Nanobody substitutions against a putative Escherichia coli chaperone protein

The nanobody covers a mostly helical surface of this putative chaperone, where leucines and aromatic side chains lie among glutamates, bordered by loops. Every structure here is computed, and every statement about binding is inferred from those models rather than measured.

Target sequence: MGQGDAMYELGKYYLTNNDDPENNAEAIQWLTGAAQRGRIEAIFLLAEMYLYGTKDIAKDENHALHWYEKATRLGSTEAQHQTAAMYAQGTGTKIDNKQAWMWLTIAGNNNPWIEKDALRCLMSEQDIQDAEQTAANCKRLLRI

Starting nanobody: EVQLVESGGGLVQAGGSLRLSCVASGIRKGYFRMAWYRQPPGNERDWVATIFGDNTEYADSVKGRFTVSRDNAKNTLYLQMNSLEPEDTATYYCWDRLYEIWGQGTLVTVSS

Numbering is sequential along each chain. Target residues are labelled as such, and all others belong to the binder. Each round alters the baseline, the best design so far.

Round 1. Problem: Should Phe52Leu/Leu98Tyr go into affinity maturation? Solution: No; predicted binding falls sharply. In the baseline, Phe52 in CDR2 rests against target Glu48 and Tyr52, and Leu98 in CDR3 against target Leu15, Thr16 and Leu45. The variant cannot be placed reliably. Tyrosine may be too bulky at position 98, but the two substitutions are not tested separately.

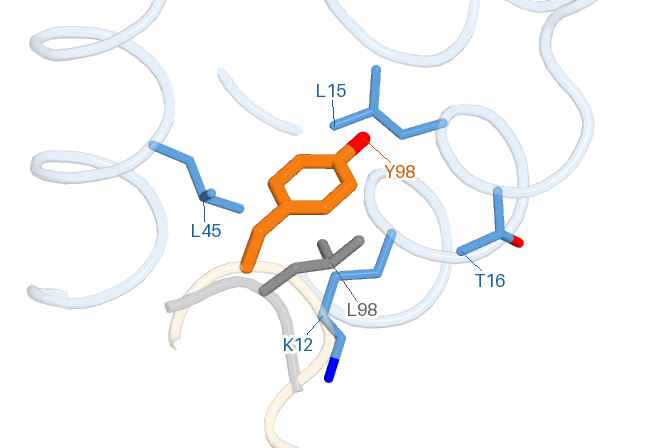
Leu98Tyr near target Leu15, Thr16 and Leu45, with the old side chain gray, the new one orange and target residues blue. Here and below, any dashes link polar atoms that lie close in one sampled model; the text goes by what most predictions agree on, which may be fewer bonds.

Round 2. Problem: If the binder carried Lys29Tyr/Arg97Lys, would binding strengthen? Solution: No, it is predicted to weaken greatly. Lys29 in CDR1 touches target Thr16 and hydrogen-bonds to the backbone of target Asn18. Arg97 in CDR3 lies against target Phe44 and Leu45, forming salt bridges with target Glu48 and Glu78. No dependable arrangement emerges afterward. Lysine may not span both glutamates as arginine does, although Lys29Tyr could also be responsible.

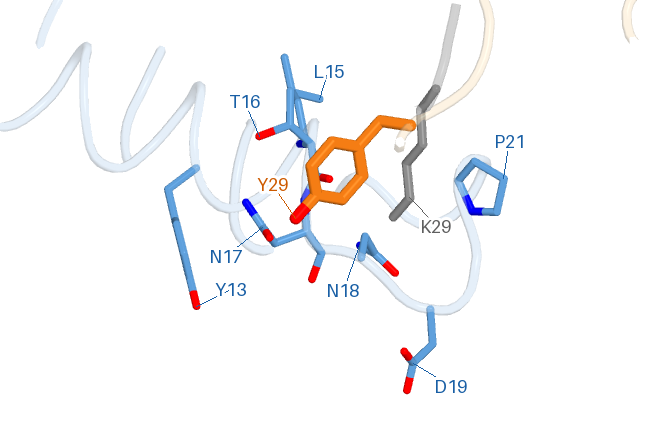
Lys29Tyr, overlaid on the earlier pose, near target Thr16 and Asn18.

Round 3. Problem: Predict the consequence of Arg28Glu for target engagement. Solution: Weaker engagement is expected. Neither side chain at this CDR1 position contacts the target consistently, while Leu98 trades target Leu45 for target Lys12. The contacts offer no direct explanation, though negative charge may suit the neighborhood of target Asp19 and Asp20 poorly.

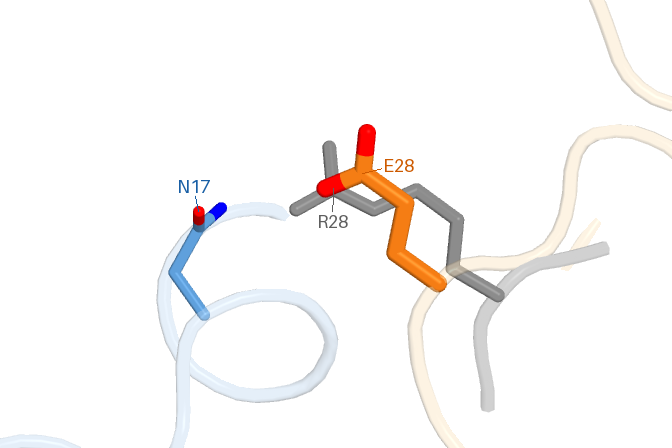
Arg28Glu with target Asn17.

Round 4. Problem: Does Arg97Gln cost us any binding? Solution: Yes, a great deal in the prediction. Neutral glutamine cannot reproduce the salt bridges to target Glu48 and Glu78, and the model finds no convincing fit. This isolated change suggests that arginine's charge, reach or both anchor CDR3.

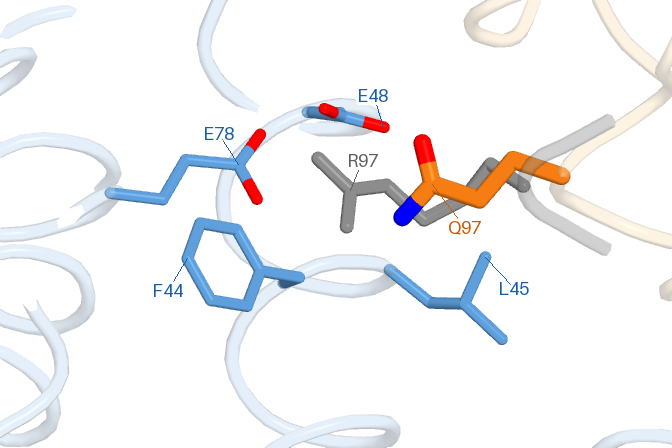
Arg97Gln among target Phe44, Leu45, Glu48 and Glu78.

Round 5. Problem: If we make Asn55Asp/Glu57Gly, do we lose affinity? Solution: No, predicted affinity rises, and the pair joins the baseline. Both CDR2 positions give up contact with target Tyr52: Asp55 has no steady partner, and Gly57 only grazes target Pro112 and Trp113. The binder shifts, bringing Tyr31 against target Tyr52 and giving Arg33 hydrogen bonds to target Glu48 and Gln82. Removing the glutamate may permit this move, but neither substitution can take sole credit.

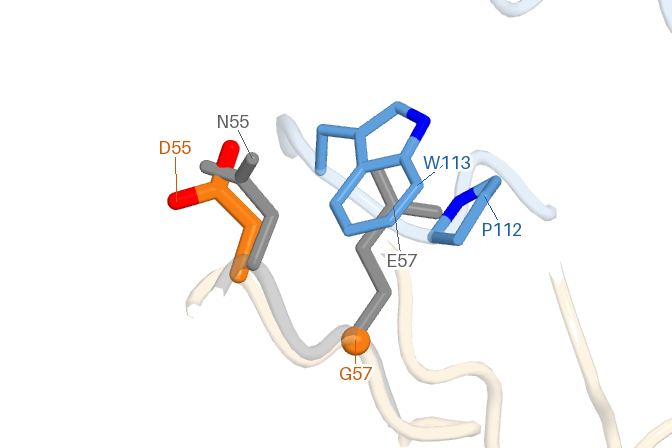
Asn55Asp/Glu57Gly near target Pro112 and Trp113, with the old binder overlaid on the new pose.

Round 6. Problem: Relative to the baseline, would Leu98Val/Glu100Tyr raise or lower binding? Solution: Lower it steeply, the model predicts. Leu98 touches target Leu15 and Thr16. Glu100, also in CDR3, hydrogen-bonds to target Tyr8 and pairs with target Lys12, despite sitting near the like-charged target Glu41. The variant's placement is uncertain; valine's shorter reach, the missing negative charge or both may be the cause.

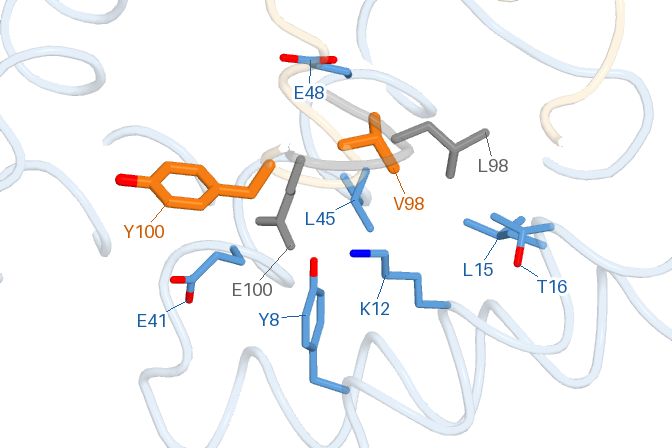
Leu98Val/Glu100Tyr, overlaid on the earlier pose, with target Tyr8, Lys12, Leu15 and Thr16.

Round 7. Problem: Should Lys29Pro/Met34Gln go into affinity maturation? Solution: Yes; predicted binding improves, and both CDR1 substitutions are kept. By now Lys29 touches target Leu15 and hydrogen-bonds to target Asn24, whereas Pro29 merely brushes target Pro21. Position 34 makes no steady contact either way. Arg28 gains packing and hydrogen bonds with target Asn18, while Arg33 loses its bond to target Gln82. Together, the substitutions may reshape the loop to present Arg28.

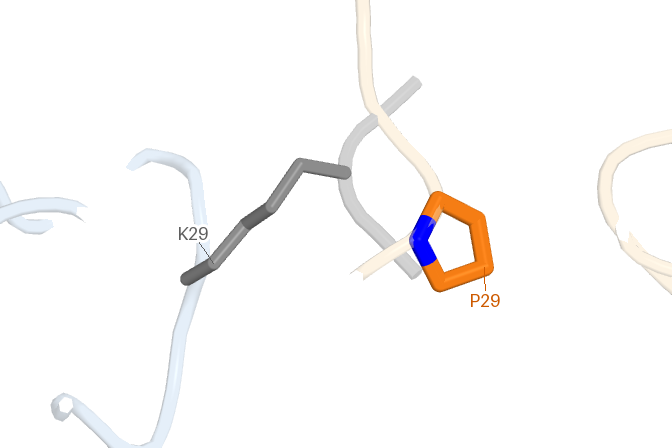
Lys29Pro, with the old binder overlaid on the new pose and no target residue close enough to draw.

Round 8. Problem: If the binder carried Arg33Ala, would binding strengthen? Solution: No, modelled binding stays about the same, and the baseline keeps Arg33. This CDR1 position loses its salt bridge to target Glu48 but retains the backbone hydrogen bond. A new salt bridge between framework Lys63 and target Glu115 may compensate.

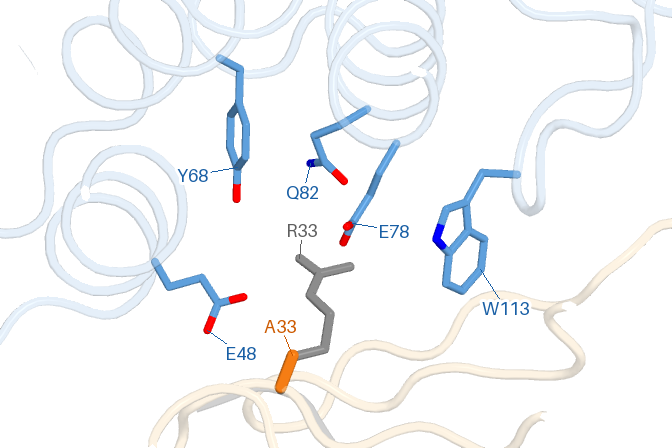
Arg33Ala with target Glu48, Glu78 and Gln82.

Round 9. Problem: Predict the consequence of Arg97Val/Tyr99Arg for target engagement. Solution: Far weaker engagement is expected. Valine cannot bridge target Glu48 and Glu78, and Tyr99Arg removes the CDR3 ring resting on target Thr16. No trustworthy pose results. Given round 4, losing Arg97 probably suffices, leaving the effect of Arg99 unknown.

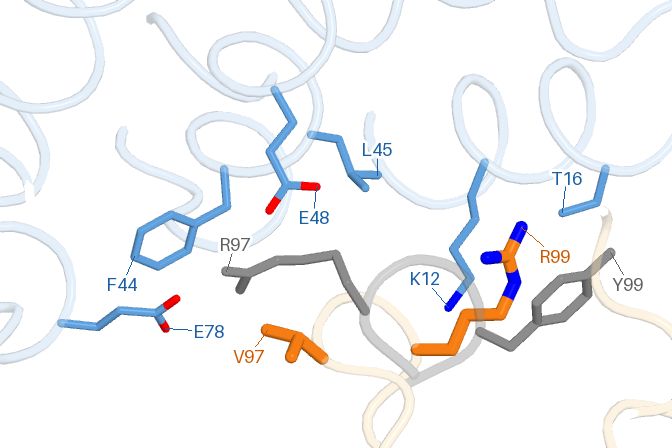
Arg97Val/Tyr99Arg, overlaid on the earlier pose, with target Thr16, Glu48 and Glu78.

Round 10. Problem: Does Tyr99Phe cost us any binding? Solution: Yes, predicted binding declines. The ring still meets target Thr16, but Arg28 loses its packing and hydrogen bonds with target Asn18. The tyrosine hydroxyl may help position CDR1 indirectly, though the contacts do not show how.

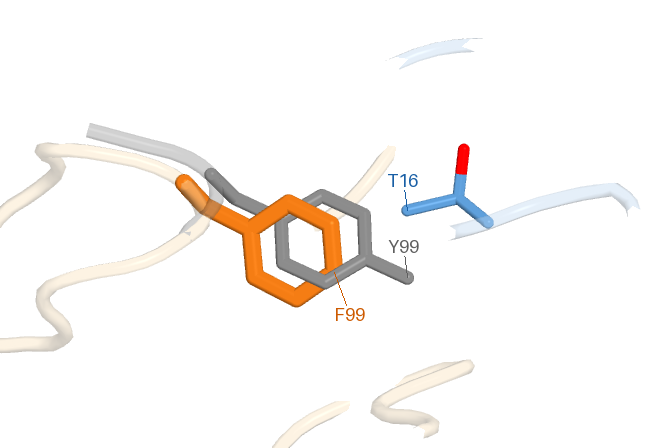
Tyr99Phe beside target Thr16.

Round 11. Problem: If we make Phe52Ala, do we lose affinity? Solution: No, computed affinity increases, and Ala52 enters the baseline. Phe52 leans on target Glu48, Leu51 and Tyr52; alanine keeps only the last and adds a backbone hydrogen bond to it. Arg33 switches its salt bridge from target Glu48 to target Glu78, and framework Trp47 reaches target Asn110, although Arg28 loses a hydrogen bond. The smaller side chain plausibly lets CDR2 settle closer.

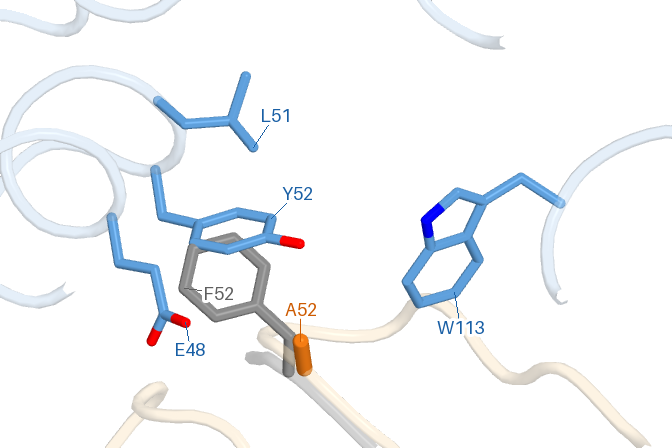
Phe52Ala with target Glu48, Leu51, Tyr52 and Trp113.

Round 12. Problem: Relative to the baseline, would Tyr31Lys/Asp55Tyr raise or lower binding? Solution: It is expected to lower it. Tyr31 in CDR1 covers target Met49, Tyr52 and Thr54, while lysine touches only target Tyr52. Tyr55 adds packing on target Leu51 and Tyr52 but forfeits the hydrogen bond Asp55 now makes to the latter. Framework Asp60 also loses its backbone hydrogen bond to target Asn110. Either substitution could explain the decline.

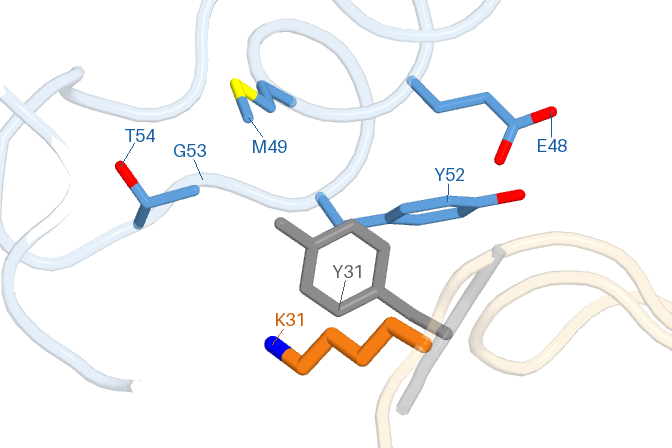
Tyr31Lys with target Met49, Tyr52 and Thr54.

Round 13. Problem: Should Gly57Glu go into affinity maturation? Solution: No; it severely undermines predicted binding. Where glycine scarcely meets the surface, glutamate packs against and hydrogen-bonds to target Trp113. Yet packing is lost between Tyr31 and target Tyr52, Arg33 and target Glu78, and Trp47 and target Asn110. The side chain appears to unseat the binder, so a local gain costs contacts elsewhere.

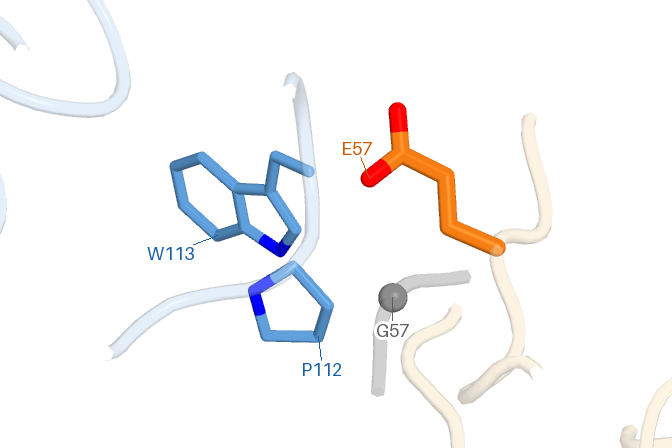
Gly57Glu beside target Pro112 and Trp113.

Round 14. Problem: If the binder carried Tyr31Phe/Asp55Tyr, would binding strengthen? Solution: No, it is predicted to weaken. Phe31 preserves the packing on target Met49, Tyr52 and Thr54. Tyr55, however, only skims target Tyr52, losing the hydrogen bond there and the contact with target Trp113. Trp47 and Asp60 leave target Asn110, although Tyr58 gains a backbone bond to target Pro112. Asp55Tyr, shared with round 12, is the likelier cause but is not isolated.

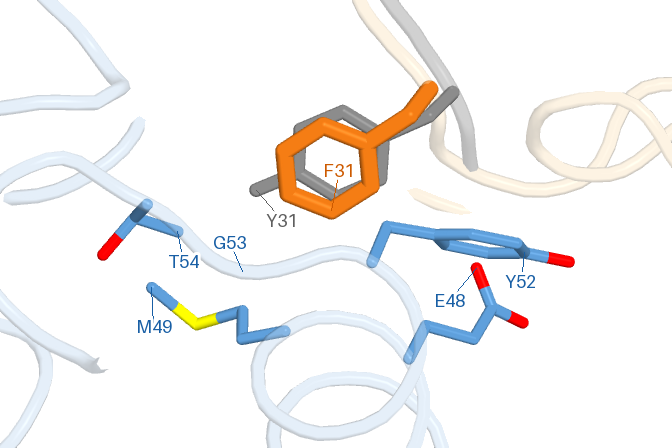
Tyr31Phe with target Met49, Tyr52 and Thr54.

Round 15. Problem: Predict the consequence of Arg28Lys for target engagement. Solution: Essentially no change is expected, and Arg28 stays. Lysine loses the packing on target Asn18 but keeps the hydrogen bond to its backbone, suggesting that either positively charged donor serves.

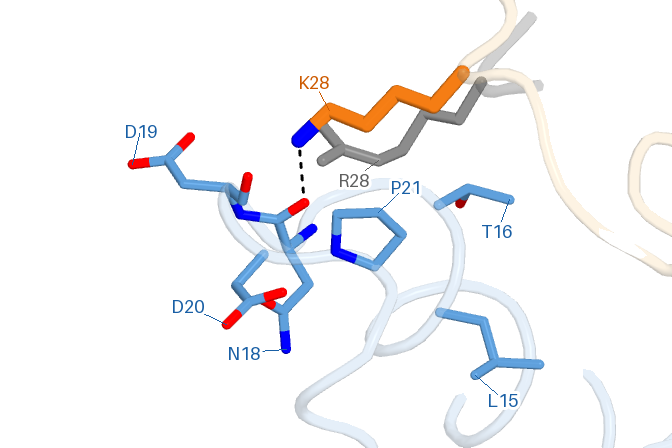
Arg28Lys near target Asn18, Asp19 and Asp20.

The best design, reached in round 11, carries Lys29Pro/Met34Gln/Phe52Ala/Asn55Asp/Glu57Gly. It is predicted to bind far better than the starting nanobody, with a confidently modelled interface.

Final nanobody: EVQLVESGGGLVQAGGSLRLSCVASGIRPGYFRQAWYRQPPGNERDWVATIAGDDTGYADSVKGRFTVSRDNAKNTLYLQMNSLEPEDTATYYCWDRLYEIWGQGTLVTVSS

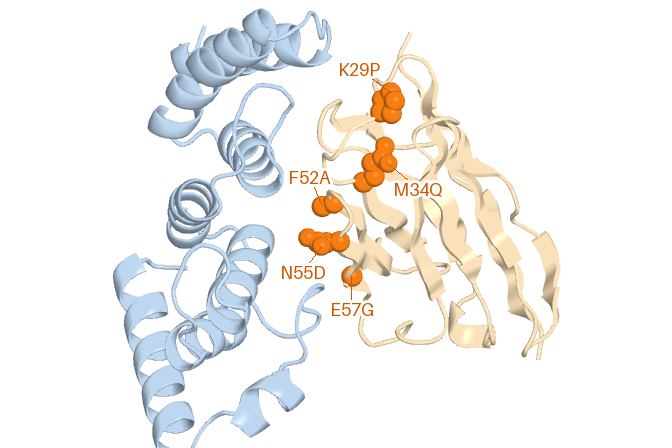
The final complex, with the target pale blue, the binder pale orange and side chains that differ from the start as orange spheres.

Against this target, the predictions favor a CDR3 built around Arg97, bridging target Glu48 and Glu78, with tyrosine rather than phenylalanine at position 99. They also support keeping Leu98 on the target's leucines and Glu100 beside target Lys12, though that evidence comes from paired substitutions. In CDR1, they favor arginine or lysine at 28 for target Asn18, Pro29 together with Gln34, and probably an aromatic ring at 31. Arg33 appears replaceable, at least before Phe52Ala.

In CDR2, the predictions favor small residues: Ala52 against target Tyr52 and Gly57 beside target Pro112 and Trp113, with Asp55 probably helping through its hydrogen bond. They disfavor replacing Arg97, putting glutamate at 28, and adding bulk at 52, 57 or, less certainly, 55.